Reading the interface between a minibinder and a molybdenum transporter ATPase

The surface this binder covers is a patchwork of loops, helices and strand, where aromatic and aliphatic side chains lie among histidines and charged residues. It belongs to the ATP-binding protein of a molybdenum ABC transporter from Pseudomonadota.

Target sequence: MIEVNAKLKRQDFELDVSLALDQHVTAIFGPSGSGKSTLLNVIAGISKPDRGRVVVNGETVFDHEKRINKPIHQRRIGLVFQDARLFPHLNVEHNLRYPLKFIPAHEQQFHLRDIVNLLEIEPLLKRTTHQLSGGEKQRVALGRTLLSSPRLLMLDEPLASLDESLKSQILPFLKKVADEINIPMIYISHSKDEIMQITNNVVYINAGKIVD

Starting minibinder, 93 residues: SEEFNLKDFGLSGEEEKKLVEMLDGLFFFFFVYPGPQSEQDRLYIKLANLYLRLDEKQKEEIKKLLKEVFERWKKGEIDNEEALELFEKIANQ

In silico complex, binder last:
Amino acid sequence: MIEVNAKLKRQDFELDVSLALDQHVTAIFGPSGSGKSTLLNVIAGISKPDRGRVVVNGETVFDHEKRINKPIHQRRIGLVFQDARLFPHLNVEHNLRYPLKFIPAHEQQFHLRDIVNLLEIEPLLKRTTHQLSGGEKQRVALGRTLLSSPRLLMLDEPLASLDESLKSQILPFLKKVADEINIPMIYISHSKDEIMQITNNVVYINAGKIVD
Amino acid sequence: SEEFNLKDFGLSGEEEKKLVEMLDGLFFFFFVYPGPQSEQDRLYIKLANLYLRLDEKQKEEIKKLLKEVFERWKKGEIDNEEALELFEKIANQ
């Protein structure tokens, strides 16, 4: 269960949201500039709200009045963005394994083999990041994020930089993760077509506010 | 935009390992506090070029500075934007 009560003011934009997310997959939908990424940034700890409270699965990660602001790396939130952000000095296998060295074995939620099978990464393992298509990079980024054993997975416009051919290649894997992985997911997009392939649970945001 | 590729710097295997070790905290920082890939690559390239210009004593000094910023950020003593500003400042030496 995710609870977000946050006010954040920027130069020409204000976020003012109050929401509770209790379903396995939630899509955040809205036009460009609506505050979708700002909301994600608040939940992840990338942006600090001026006021409010953020709770991730029963843990308070931000509370202005109690002076709680957990650093990003302590929130255990997995992020996937429209660029893959792979480590350029590591091949695919080493990229995937990177988060495992920071997680005690008894806390690791996934084995590498299971993620490799889930996302069909086996033929890519020995390649460098420069040898991958954009869709292949996104699959590897998704796998690496899952191997970080997150308590919440947030995907911010994960298909926005891909042409339609590559979108059709990666979208089934996103659906597979949504259906098969027991980690809550927030999927942020401006595309209703993408969202409808992932979930029927949609929260609308416009001008920094949740819309009923 | 220019992509960071470790092979572009013409380093021996041992010197590549040392450069990777110098950047280790920054790799983790961007894994957790993600900026656009182009901004990450720009910073990696700046630090790699800096590494090429430094003698061994200077390399150790830069490595210590980067580690100090990383550790302060990891402990929550400085926020994400402060840490990034400090990494940039070190890279612009």
């Amino acid at each position: 269960m995710i609870e977000v009560n946050a006010k954040l003011k920027r130069q020409d934009f204000e976020l003012d949201v109050s929401l509770a997310l209790d379903q396995h997959v939630t899509a955040i939908f809205g036009p460009s500039g609506s505050g979708k990424s700002t909301l994600l940034n608040v939940i992840a700890g990338i942006s600090k709200p001026d006021r409010g409270r953020v709770v991730v699965n029963g843990e308070t990660v931000f509370d202005h009045e109690k002076r709680i602001n957990k650093p990003i790396h302590q929130r255990r939130i997995g992020l996937v963005f429209q660029d893959a952000r792979l480590f350029p000095h590591l091949n695919v296998e080493h990229n995937l394994r990177y988060p495992l060295k920071f997680i005690p074995a008894h806390e690791q939620q996934f084995h590498l083999r299971d993620i490799v099978n889930l996302l069909e990464i086996e033929p890519l393992l020995k390649r460098t990041t420069h040898q991958l298509s954009g869709g292949e990079k996104q699959r590897v980024a998704l796998g690496r994020t899952l191997l970080s054993s997150p308590r919440l997975l947030m995907l911010d416009e994960p298909l926005a930089s891909l042409d339609e051919s590559l979108k059709s290649q990666i979208l089934p894997f996103l659906k597979k993760v949504a259906d098969e992985i027991n980690i809550p997911m927030i999927y942020i997009s401006h595309s209703k077509d993408e969202i409808m392939q992932i979930t029927n649970n949609v929260v609308y945001i416009n001008a920094g506010k949740i819309v009923d | 935009s220019e992509e960071f590729n470790l092979k572009d710097f013409g380093l021996s295997g041992e010197e590549e390992k040392k450069l990777v070790e110098m950047l280790d905290g920054l790799f983790f920082f961007f894994f957790v506090y993600p900026g656009p890939q182009s901004e990450q690559d720009r910073l990696y390239i700046k630090l790699a070029n800096l590494y090429l210009r430094l003698d061994e004593k200077q390399k150790e000094e830069i490595k210590k500075l980067l580690k100090e910023v990383f550790e302060r950020w990891k402990k929550g003593e400085i926020d994400n934007e402060e840490a990034l500003e400090l990494f940039e400042k070190i890279a612009n030496q």

Every structure and binding effect here is computed, not measured. Each variant is made from, and compared with, the best design so far, called the parent sequence. Mutations are always in the binder.

We begin with Q40M in helix 2, where the glutamine only grazes target R85. Predicted target engagement is comparable to that of the parent sequence, so Q40 stays. The methionine does rest against R85, but this contact apparently adds little.

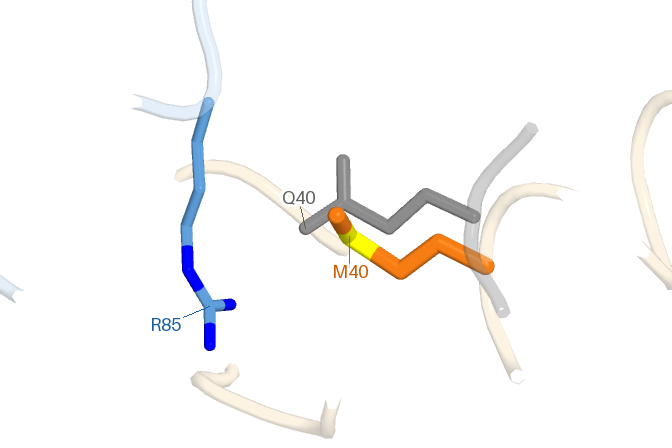
Q40M beside target R85, with the old side chain gray, the new one orange and target residues blue. Only one of the repeated predictions is pictured each time, with dashes for its possible hydrogen bonds; the text counts only contacts that most of the models share.

F31W enlarges a helix 1 ring that lies against target F87, Y98 and R144. Should this mutation be made, recognition of the target is expected to continue about unaltered. The indole also reaches target P99, while binder Y33 loses contact with target I72, so gain and loss may cancel. The parent sequence keeps F31.

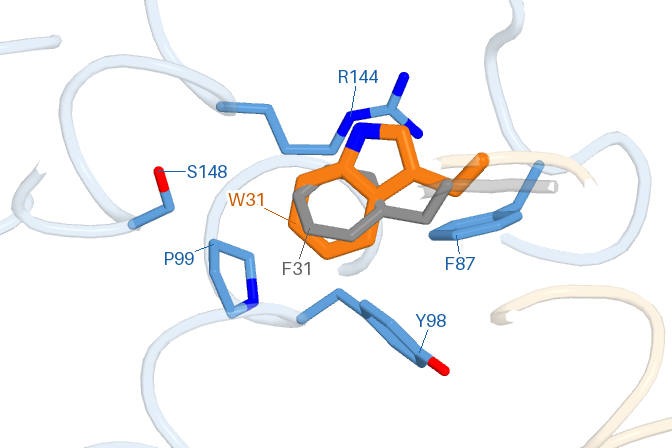
F31W with target F87, Y98, P99, R144 and S148.

D24G removes a helix 1 side chain that brushes target Y98 and K101. Compared with the parent sequence, it is predicted to reduce affinity, and it is dropped. The variant cannot be placed reliably on the target. With so little contact to lose, a plausible cause is that flexible glycine weakens the helix.

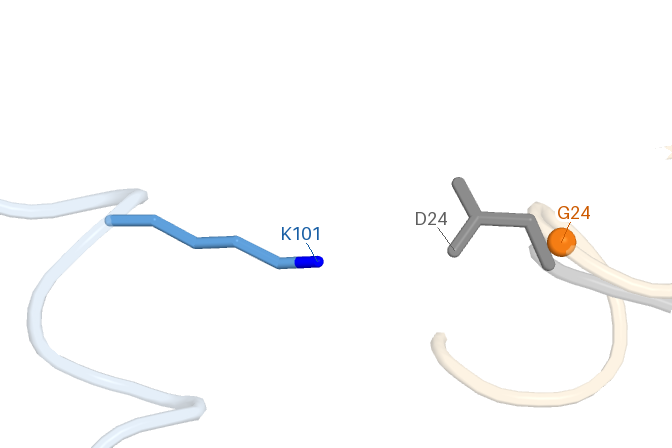
D24G near target K101.

The next variant pairs L6R, in a loop touching target H89, with F27I, in helix 1 against target F87 and H89. Predicted engagement falls sharply, and neither mutation is kept. No dependable binding arrangement emerges. The added charge, the lost aromatic ring or both could be responsible.

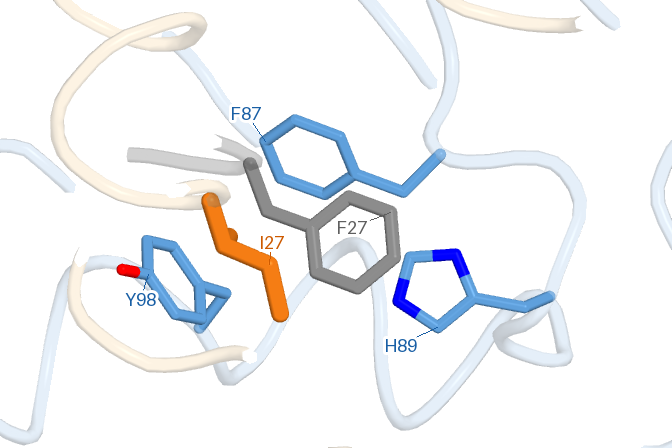
F27I with target F87, H89 and Y98.

F28A cuts back a helix 1 ring that contacts target H73, Y98 and F102. With this mutation, recognition is expected to improve greatly, and the variant becomes the parent sequence. Alanine scarcely reaches Y98, while binder N80 gains a hydrogen bond to the backbone of target I46. The ring may have crowded the interface and kept the binder from settling: a side chain can touch the target without helping.

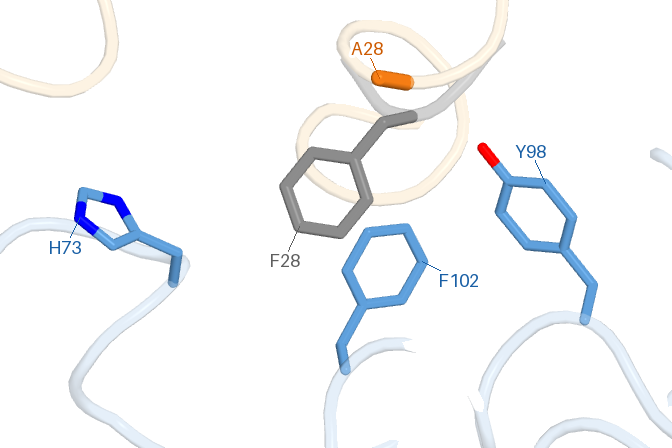
F28A with target H73, Y98 and F102.

F27T puts a small polar residue in place of the ring resting on target F87 and H89. Relative to the parent sequence, it is predicted to reduce affinity severely, so F27 stays. The bound position becomes uncertain. This single mutation suggests that the ring is an anchor, although threonine's poor fit to helices may contribute.

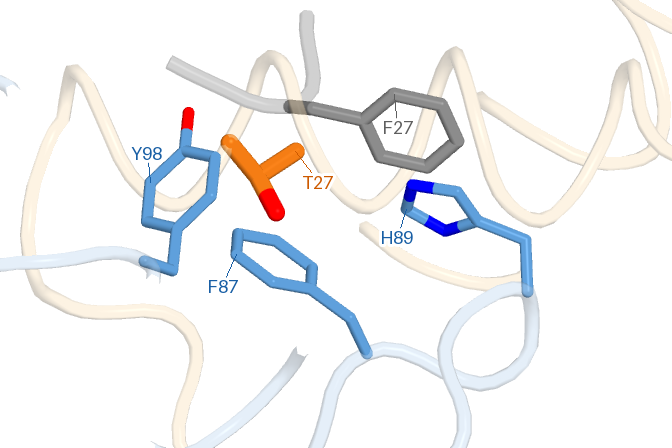
F27T with target F87, H89 and Y98.

F31I replaces a ring that now meets target F87, Y98, P99 and R144. The modelled effect is weaker engagement, and the mutation is set aside. Isoleucine keeps F87 and picks up target R85 but loses the others. Binder F27 gains target P88, while binder Q37 loses its hydrogen bond to the backbone of target L86. A short, branched side chain probably cannot span this pocket.

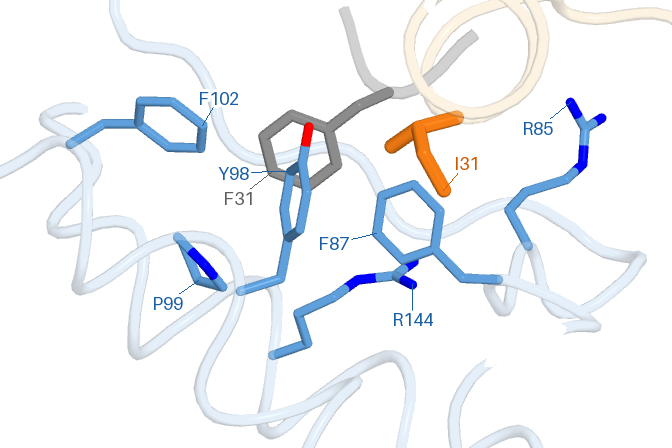
F31I with target R85, F87, Y98, P99, F102 and R144.

A28R puts a long, charged side chain where alanine skims target Y98. Should it be made, recognition is predicted to deteriorate, so A28 remains. Arginine lies against target Y98 and F102, but binder Y33 loses target I46, and binder Q37 loses target R85 and the L86 hydrogen bond. Both arginine and phenylalanine trail alanine here, which points to bulk as the problem.

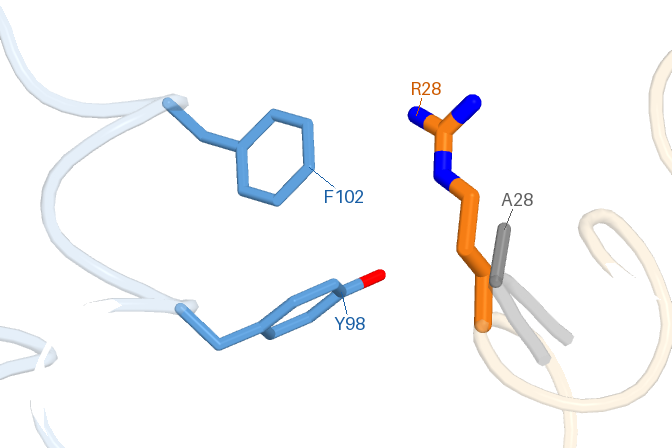
A28R with target Y98 and F102.

F27Y adds a hydroxyl to the ring against target F87 and H89, and comes with D41M in helix 2, where the aspartate lightly touches target P88. The pair is predicted to bind far more weakly than the parent sequence and is discarded. No trustworthy placement is found. Burying a hydroxyl could be costly, but the effect of D41M cannot be separated out.

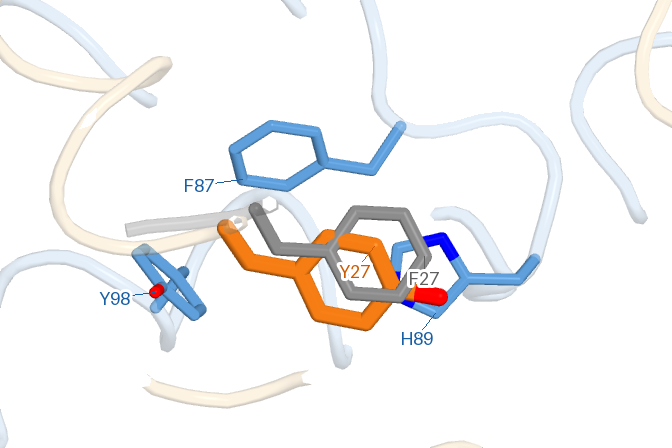
F27Y with target F87, H89 and Y98.

P34V and K74R come together. The loop proline sits on target F81 and hydrogen-bonds through its backbone to target R85, while the helix 3 lysine leans on target H73. Computed engagement is greatly reduced, and the parent sequence stands. Valine keeps the proline's contacts and adds packing against target L79 and R85. At H73, a backbone hydrogen bond from the arginine replaces the lysine's packing, and binder W73 gains contact. However, binder Y33 loses target I46, and binder Q37 loses its packing against target D83 and its L86 bond. Proline's rigidity may organize this loop, though either mutation could be at fault.

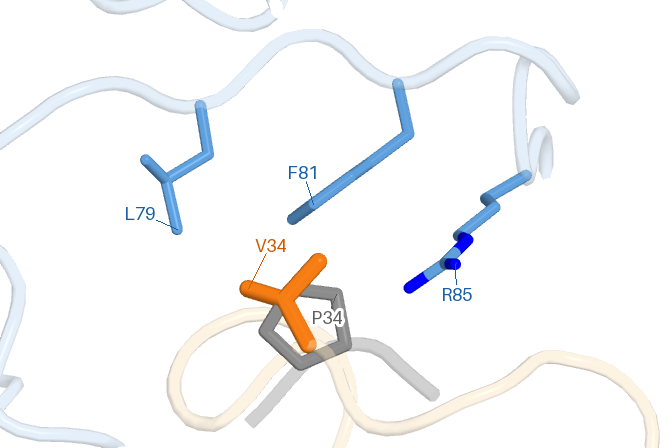
P34V with target L79, F81 and R85.

Another variant combines Q37A in helix 2 with K74H. The glutamine contacts target D83 and R85 and bonds to the L86 backbone, and the lysine rests on target H73. With both mutations, recognition is expected to worsen, so neither is carried forward. Alanine retains the D83 and R85 contacts but loses the L86 bond, whereas histidine keeps H73 and adds a backbone hydrogen bond to it. The lost bond is a reasonable suspect, but neither change is tested alone.

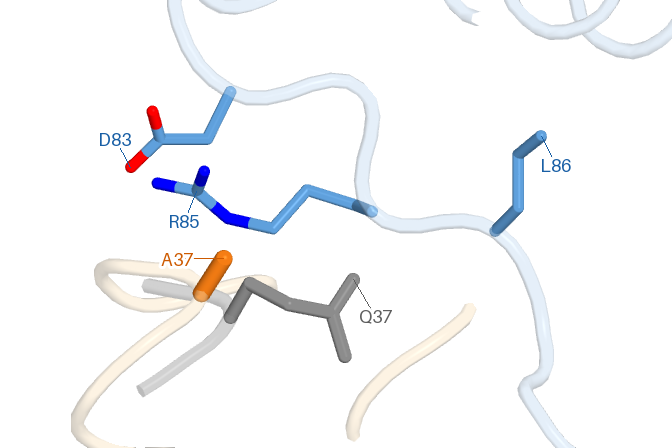
Q37A with target D83, R85 and L86.

V32F enlarges a helix 1 residue touching target I72 and H73. Compared with the parent sequence, it is predicted to enhance affinity greatly, and it is adopted. The ring gives up I72 and bridges H73 and target F102. Binder A28 gains a backbone hydrogen bond to target Y98, and binder W73 meets H73, although binder F31 loses target R144 and binder G35 loses its bond to target R85. Position 32 seems to present a ring to H73 and F102 at a better angle than position 28 does.

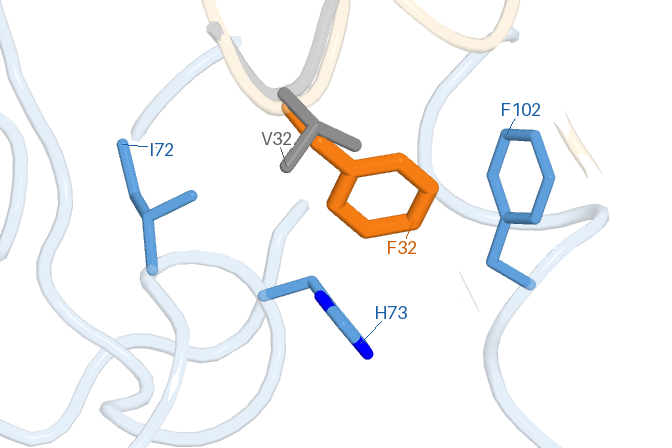
V32F with target I72, H73 and F102.

F31W now returns alongside G35V. The phenylalanine contacts target F87, Y98, P99 and F102, and the loop glycine hardly meets target R85. Predicted engagement improves, and both mutations join the parent sequence. Tryptophan keeps the ring's partners and adds target R144 and S148. The valine backbone hydrogen-bonds to R85, and binder P36 settles against that arginine. Since F31W alone makes little difference in the starting design, the gain could come from valine steadying the loop, from tryptophan's changed surroundings, or from both.

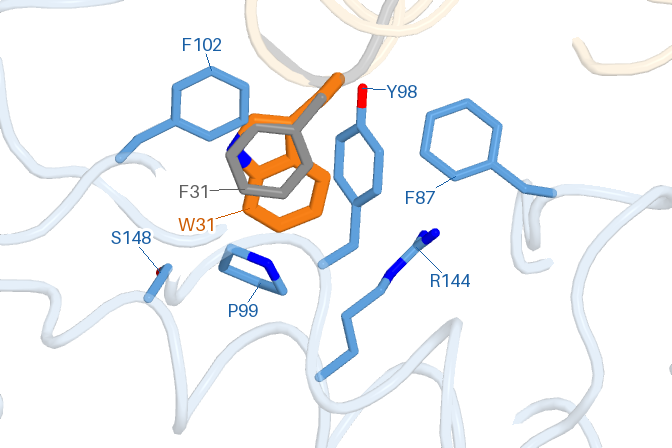
F31W with target F87, Y98, P99, F102, R144 and S148.

D24I revisits the helix 1 aspartate, now in only glancing contact with target Y98. Should it be made, recognition is expected to stay much the same, and D24 is retained. Isoleucine finds no consistent partner, suggesting that this position lies at the margin of the interface.

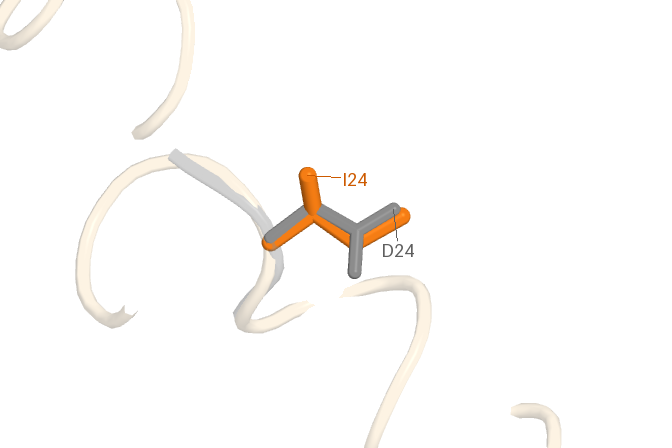
D24I, with no target residue close enough to draw.

D24K reverses the charge of that same aspartate near target Y98. It is predicted to roughly preserve affinity, leaving the parent sequence unchanged. Lysine makes no lasting target contact, and binder Y33 and P36 lose their contacts with target I72 and R85, respectively, at no evident cost. Tolerance of both isoleucine and lysine fits the idea that glycine's penalty comes from the backbone, though glycine is tested in a different parent sequence.

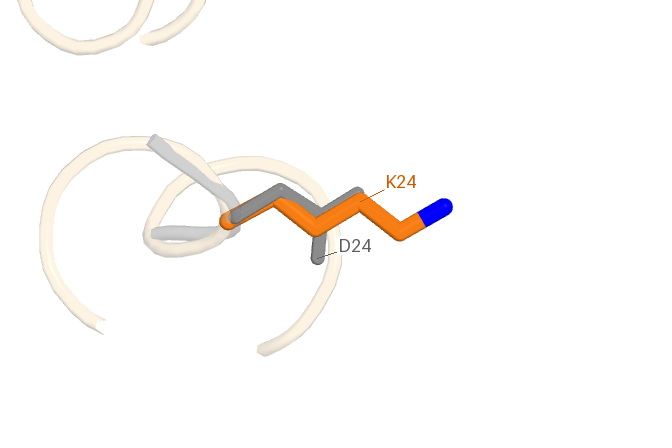
D24K, with no target residue near enough to show.

The best design overall carries F28A, F31W, V32F and G35V. It is predicted to bind far better than the start, and its interface is modelled with confidence.

Final sequence: SEEFNLKDFGLSGEEEKKLVEMLDGLFAFFWFYPVPQSEQDRLYIKLANLYLRLDEKQKEEIKKLLKEVFERWKKGEIDNEEALELFEKIANQ

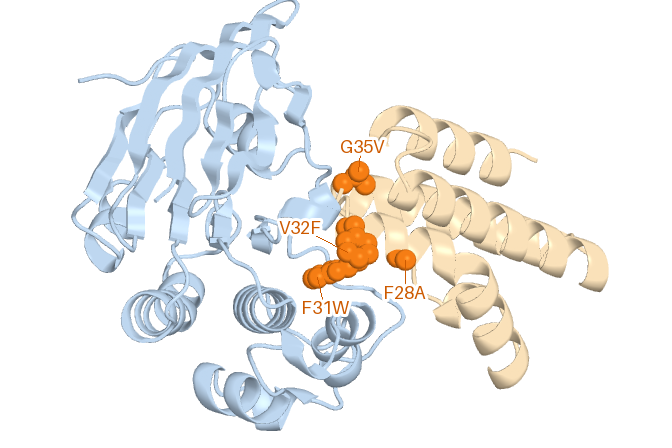
The whole final complex, with the target pale blue, the binder pale orange and side chains that differ from the start as orange spheres.

Against this target, the predictions favor an aromatic face on binder helix 1: phenylalanine at 27 against target F87 and H89, a large ring at 31 among target F87, Y98, P99 and R144, and phenylalanine at 32 across target H73 and F102. Between these rings, position 28 does best small. In the following stretch, they favor binder P34, V35 and Q37, whose backbones hydrogen-bond to target R85 or D83, although the evidence for each comes from paired mutations. Binder positions 24 and 40 offer little gain from the substitutions tried. The changes to avoid are bulk at 28, loss of the ring at 27 or 31, glycine at 24 and, less certainly, tyrosine at 27 or loss of the proline at 34.